User: Which surface of the target, a DUF1573 domain-containing protein from Pedobacter, does this helical minibinder cover?

Target: MKNKFIYFALLSLIYYSCKPIRKPILNVNHLVYDFKSIGKQDSVAGEFLIRNSGNDDLIIENIAPSCSCTIIGFEKKAIPPGKSALVKFVYKPVPAYDTGKVLKEIVLQANTEERLYVLKIIGSVY

Starting binder: DDEDKEEDKLIKILKRLMQRLRRAMKAKDPEAVEQFADMIRDAIRLLRKKVTDPKRLKRVQKLLRAARSLLAEVEQ

In silico complex, binder last:
């Protein structure tokens, strides 16, 4: 005969013994920067918002540009749970290659399980 | 399905990093070479860990061998 109190006690033991895994989580909803439209002689100073939606410190370990972008700053200190930091960049079109719709990608390395993320800069160059 | 999408993202990242590493080597930019090589090492480890299906692993093995060969060039 199964006792309801035994079931509740067993469920409580399982619940209390299941500790939350502590991990940073990089929120992926803000990894696209759309500069809309610029001329060939213009430049864009922009930023990405890197949000830690996990329950442990998020560290941006490395950022490697993959285009005519310059990384002008990013937070090297840990980003606490629920907090955000900026990755700042400048994009300057290369007139011979950047005309019309462009997509530029920056690879970000972090202390998350996923390790690698693509930051996208999109827009039109006229 | 979600596993396939994550593998596809890693494959795309790895291919892009390899292209950039080759460009950095041509440009003789040792800081960029080290940055891209380190990221490639992460991508290789992640693909080997996340790709558990033998058929899928077989499909990515050619890419993984190419990536390891490129890393070996850097270490020379």
């Amino acid at each position: 005969m199964k006792n309801k109190f035994i079931y509740f006690a067993l469920l409580s033991l399982i619940y209390y013994s299941c500790k939350p895994i502590r991990k940073p989580i990089l929120n992926v909803n803000h990894l696209v920067y759309d500069f809309k439209s610029i001329g060939k002689q213009d430049s864009v100073a922009g930023e990405f918002l890197i949000r830690n939606s996990g329950n442990d410190d998020l560290i941006i370990e490395n950022i490697a540009p993959s285009c005519s972008c310059t990384i002008i700053g990013f937070e090297k200190k840990a980003i606490p749970p629920g907090k955000s930091a900026l990755v700042k960049f400048v994009y300057k079109p290369v007139p011979a290659y950047d005309t019309g719709k462009v997509l530029k990608e920056i690879v970000l390395q972090a202390n998350t399980e996923e390790r690698l993320y693509v930051l996208k800069i999109i827009g039109s160059v006229y | 399905d979600d596993e396939d999408k994550e593998e596809d993202k890693l494959i795309k990242i790895l291919k892009r990093l390899m292209q950039r590493l080759r460009r950095a080597m041509k440009a003789k930019d040792p800081e960029a070479v080290e940055q891209f090589a380190d990221m490639i090492r992460d991508a290789i480890r992640l693909l080997r860990k996340k790709v558990t299906d033998p058929k899928r692993l077989k499909r990515v093995q050619k890419l993984l061998r190419a990536a390891r060969s490129l890393l070996a060039e850097v270490e020379q």

Model: It covers strands bearing nonpolar A64, V107, L116 and V118 and polar N62, E105 and Q109, plus loop residues S66 and R115. Below, residues numbered 62 or higher are the target's, and lower ones the binder's. All structures and binding changes are computed, not measured. Each round is compared with the baseline, the best design so far.

User: What would you expect M39->F with A43->M to do to binding?

Model: Probably weaken it. On helix 2, F39 keeps methionine's contacts, including A64, V107 and L116, and adds L108. M43 packs against L116, which alanine only grazes, but L46 leaves R115. Enlarging both may crowd the interface. The start remains the baseline.

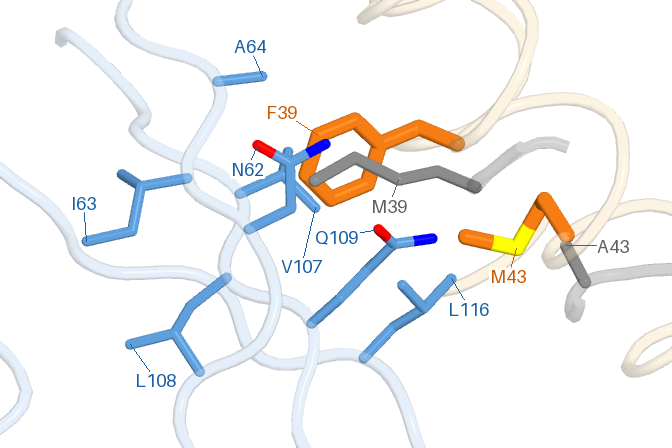
M39->F and A43->M near target V107, L108 and L116, with old side chains gray, new ones orange and target residues blue. Each close-up shows one of several predicted models, with close polar atoms joined by dashes; the description keeps to bonds found in a majority of the models.

User: Is binding gained or reduced with F36->Y and L46->K?

Model: Greatly reduced, the model predicts, with no reliable pose. In the baseline, these helix 2 residues lie against A64 and R115 respectively. Tyrosine may bury a hydroxyl, and lysine may repel R115.

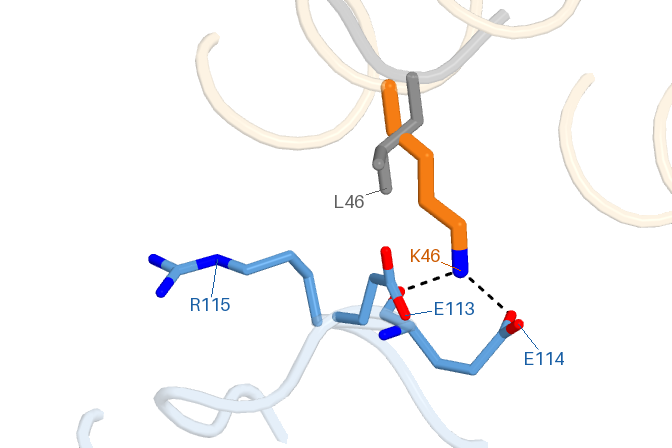
L46->K near target E113, E114 and R115.

User: What's the verdict on I13->V with R20->D?

Model: Indifferent: no real predicted change, so neither is kept. On helix 1, valine only brushes V118, where isoleucine packs, and D20 gives up arginine's hydrogen bond to S66. Those contacts seem dispensable here.

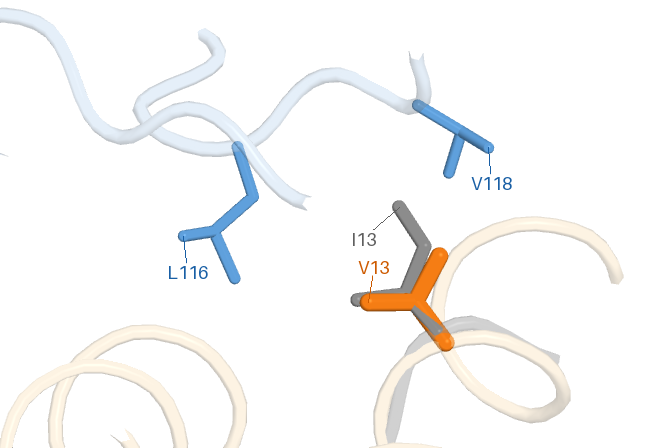
I13->V near target L116 and V118.

User: Is binding diminished in the D42->N, A43->V variant?

Model: Yes, severely in the prediction, and no dependable pose emerges. Baseline D42, on helix 2, hydrogen-bonds to Q109 and forms a salt bridge with R115. Asparagine lacks that charge, while branched valine may fit poorly beside L116.

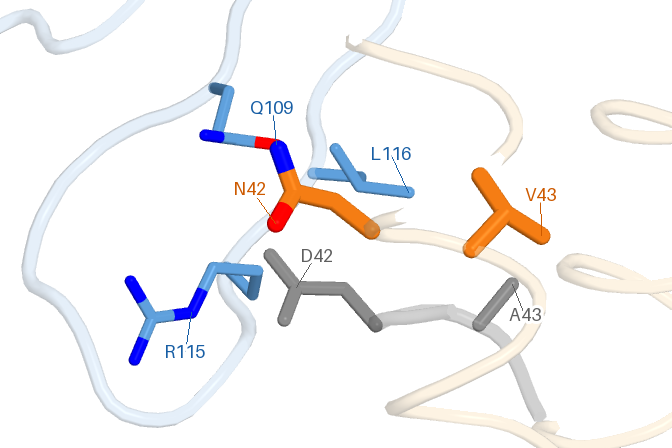
D42->N and A43->V near target Q109, R115 and L116.

User: Characterise the outcome of Q35->E with M39->I.

Model: Heavily impaired predicted binding, with the placement uncertain. Glutamate would bring charge to where Q35, on helix 2, hydrogen-bonds to N62. Isoleucine may be unable to match methionine's reach across A64, V107 and L116.

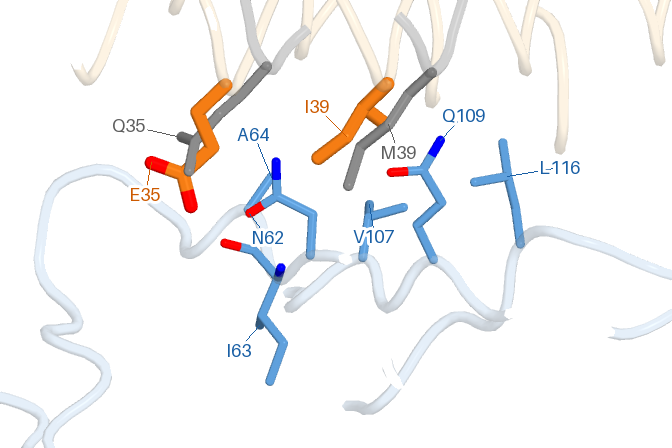
Q35->E and M39->I near target N62, A64 and V107.

User: What should R20->H with R56->Q do to binding?

Model: Probably strengthen it greatly, making this the new baseline. H20 trades arginine's hydrogen bond to S66 for one to E105, and Q35 gains a bond to the I63 backbone. Position 56, on helix 3, has no lasting target contact either way. Histidine is the likelier cause, though it isn't tested alone.

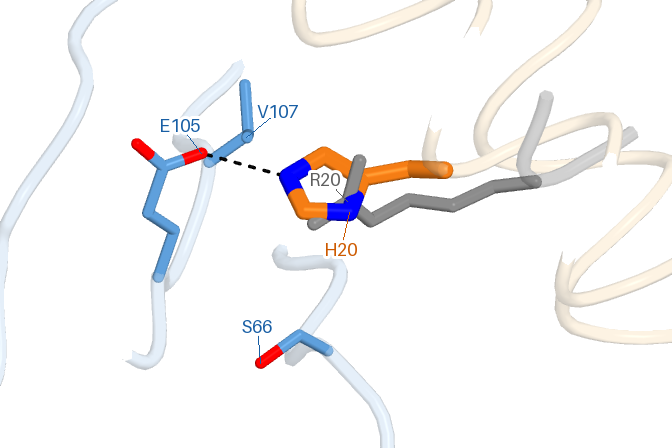
R20->H near target S66, E105 and V107.

User: Do D38->E and D42->A gain or reduce binding?

Model: They sharply reduce predicted binding. On helix 2, E38 reaches N62 with a hydrogen bond, whereas aspartate merely skims Q109. But A42 loses the Q109 bond and R115 salt bridge, which plausibly outweighs that gain.

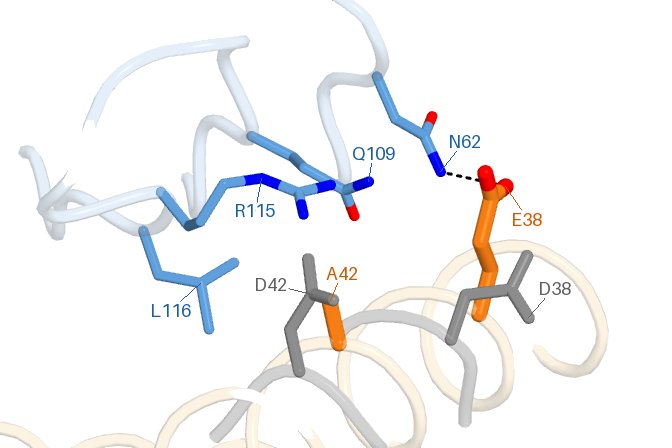
D38->E and D42->A near target N62, Q109 and R115.

User: And the verdict on R16->V with D38->L?

Model: Unfavorable: much weaker computed binding. Valine cannot reproduce the salt bridge from R16, on helix 1, to E105, and leucine hardly reaches N62 or Q109. I13 also slips off V118. The missing charge pair is a likely contributor.

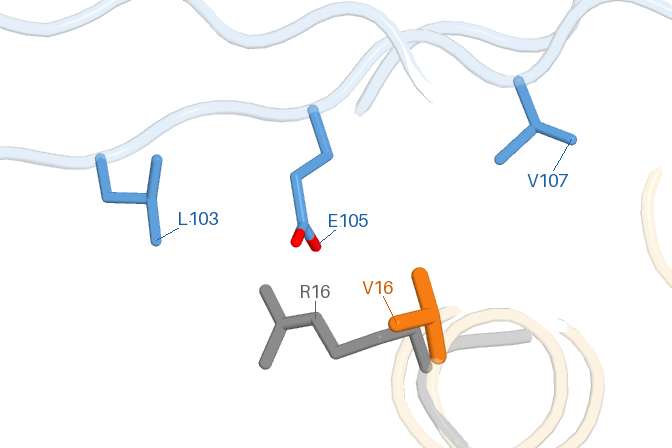
R16->V near target L103, E105 and V107.

User: Does K9->R with M39->F diminish binding?

Model: No, predicted binding is enhanced, and both enter the baseline. On helix 1, K9 has no consistent partner, while R9 hydrogen-bonds to the backbone of E114 and L116, a job suited to arginine's multiple donors. F39 covers the same residues as methionine. Since it also features in the weaker first round, its own contribution is unclear.

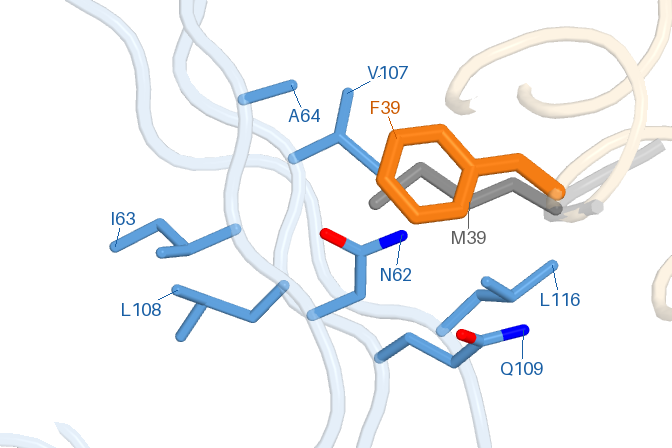
M39->F near target A64, V107 and L116.

User: Characterise K26->A with D42->E.

Model: Essentially unchanged predicted binding, so the baseline stands. Position 26, on helix 1, stays off the target. E42 loses the hydrogen bond to Q109 but retains the R115 salt bridge, suggesting that charge matters more than exact length.

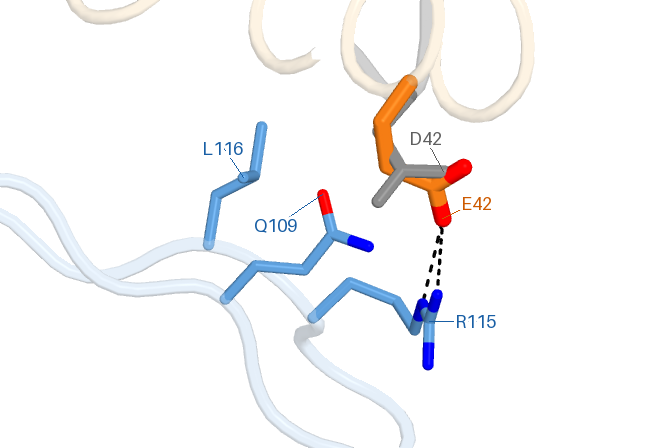
D42->E near target Q109, R115 and L116.

User: What do you expect from Q35->N with A43->E?

Model: Probably much weaker binding. The shorter N35 still touches A64 but loses glutamine's bonds to N62 and the I63 backbone. E43 engages Q109 and R115, yet the binder shifts and R9 loses its backbone bonds. New polar contacts apparently cannot offset those losses.

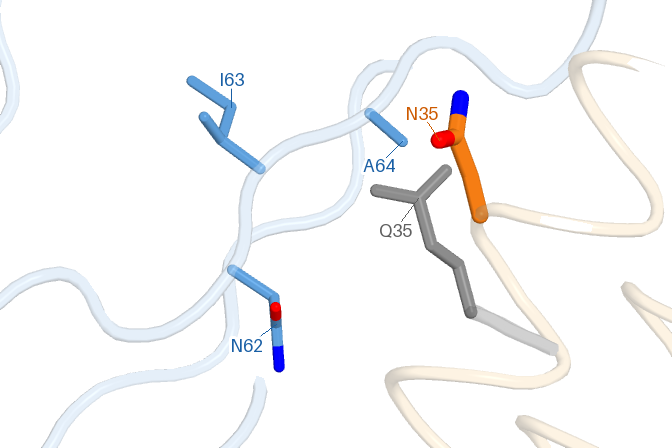
Q35->N near target N62, I63 and A64.

User: Is binding gained or reduced with Q35->Y and D38->S?

Model: Markedly reduced, by prediction. Y35 keeps the I63 backbone bond but not the one to N62, while S38 gains hydrogen bonding to Q109. The binder again moves, perhaps to accommodate the ring, and R9 lets go of E114 and L116.

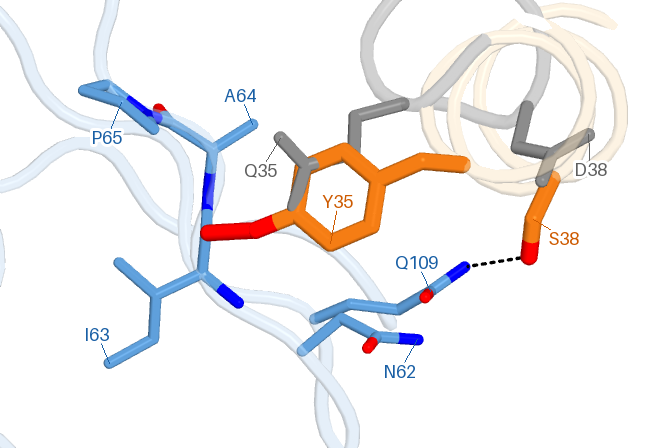
Q35->Y and D38->S near target N62, I63 and Q109.

User: What's the verdict on F39->E with D42->Q?

Model: Unfavorable: far weaker modelled binding. E39 hydrogen-bonds to N62 but puts a charge against nonpolar V107 and L116, which is probably costly. Neutral Q42 still touches R115, without the salt bridge or the Q109 bond.

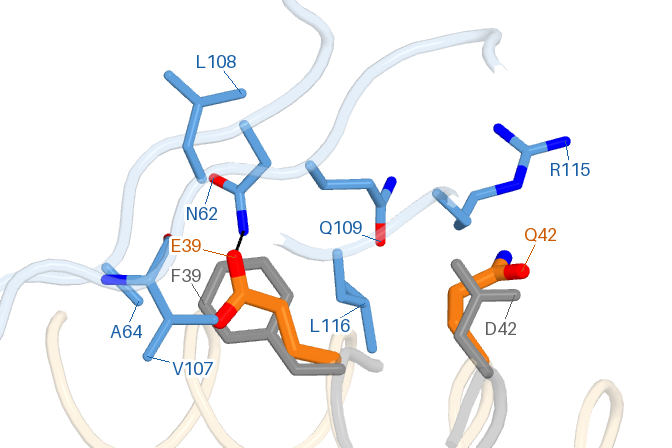
F39->E and D42->Q near target N62, V107 and R115.

User: Is binding diminished by L17->F with F36->A?

Model: Yes, predicted binding drops steeply. On helix 1, F17 adds A64 to leucine's V107 contact, but A36 abandons the packing on A64, P65 and V107, and R9 loses E114. A ring on the neighboring helix seems a poor substitute for F36.

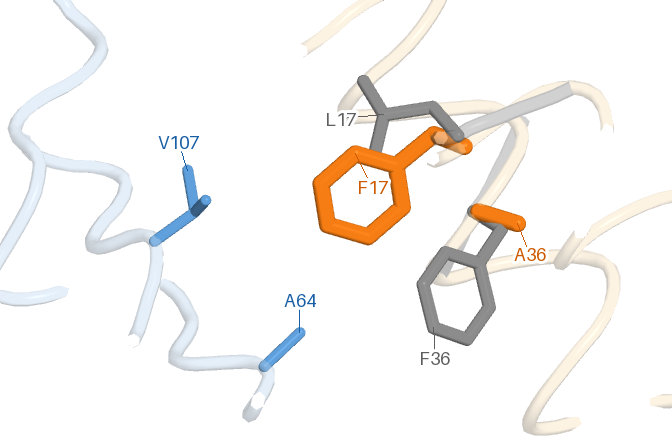
L17->F and F36->A near target A64 and V107, with the old binder laid onto the new pose.

User: Characterise the effect of Q35->L with F39->W.

Model: Badly impaired binding in the model. Leucine cannot make glutamine's hydrogen bonds. W39 keeps phenylalanine's contacts and bonds to Q109, but F36 comes off A64 and V107, and I13 off V118, possibly displaced by the larger ring.

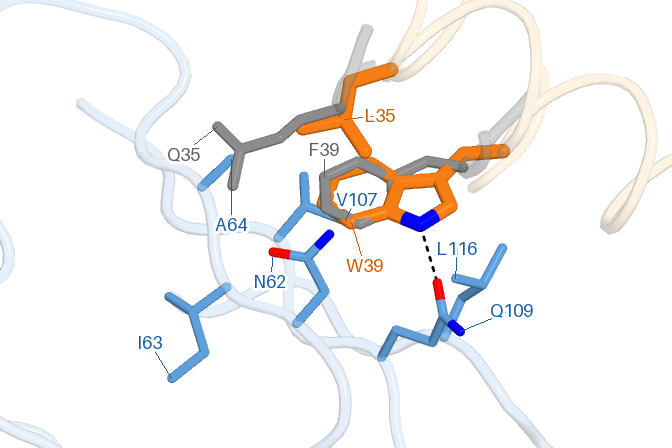
Q35->L and F39->W near target N62, A64, V107 and Q109.

User: What would R16->Q with F39->H do?

Model: Probably weaken binding greatly; the model finds no convincing pose. Glutamine removes the charge that pairs with E105, and histidine offers V107 and L116 a smaller, more polar ring. Either could be responsible.

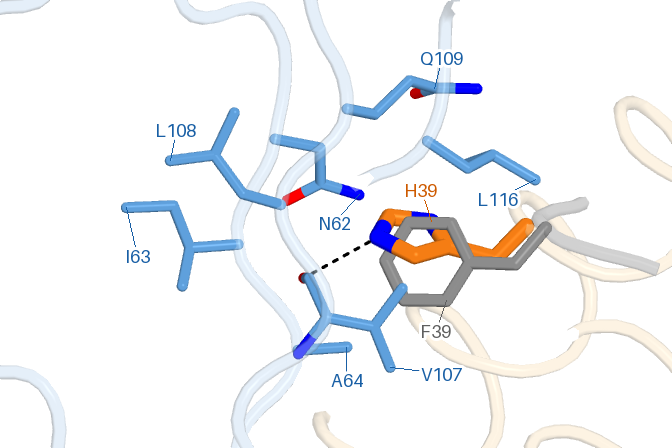
F39->H near target A64, V107 and L116.

User: Is binding gained or reduced with I13->F and R16->H?

Model: Strongly reduced in the prediction, again without a trustworthy pose. Phenylalanine may be too bulky where I13 meets L116 and V118, and the shorter, mostly neutral histidine is unlikely to preserve the E105 salt bridge.

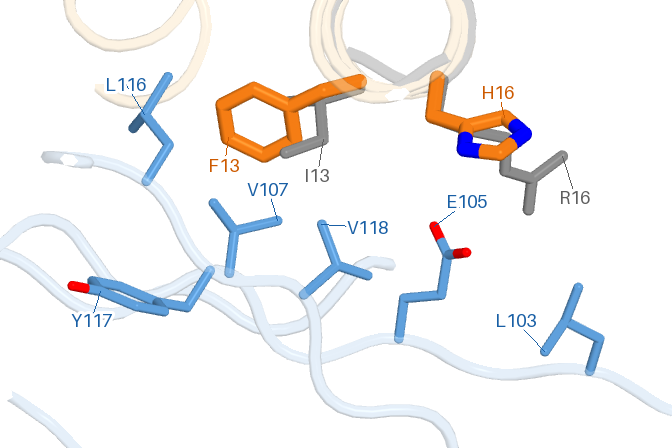
I13->F and R16->H near target E105, L116 and V118, with the variant laid onto the earlier design's pose.

User: Which design is best overall, and what does this target want?

Model: The best carries K9->R, R20->H, M39->F and R56->Q. It has a confidently modelled interface and far stronger predicted binding than the start.

Final binder: DDEDKEEDRLIKILKRLMQHLRRAMKAKDPEAVEQFADFIRDAIRLLRKKVTDPKQLKRVQKLLRAARSLLAEVEQ

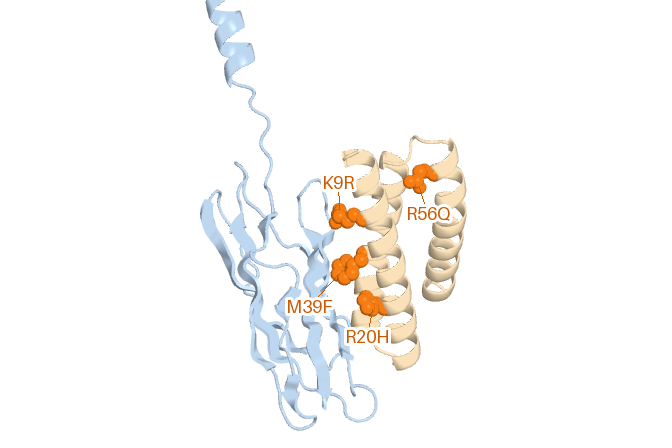
The whole final complex, with the target pale blue, the binder pale orange and side chains that differ from the start as orange spheres.

The predictions favor a nonpolar center: a modest aliphatic side chain at 13 by L116 and V118, leucine at 17 on V107, phenylalanine at 36 over A64 and P65, and phenylalanine or methionine at 39 spanning A64, V107 and L116.

Around it, they favor arginine at 9 for the E114 and L116 backbone, arginine at 16 and histidine at 20 for E105, glutamine at 35 for N62 and the I63 backbone, and aspartate or glutamate at 42 for R115.

They disfavor variants that neutralize 16 or 42, replace Q35 or F36, enlarge A43, or make 39 polar, even when new contacts appear. Because replacements come in pairs, each single-position preference remains an inference.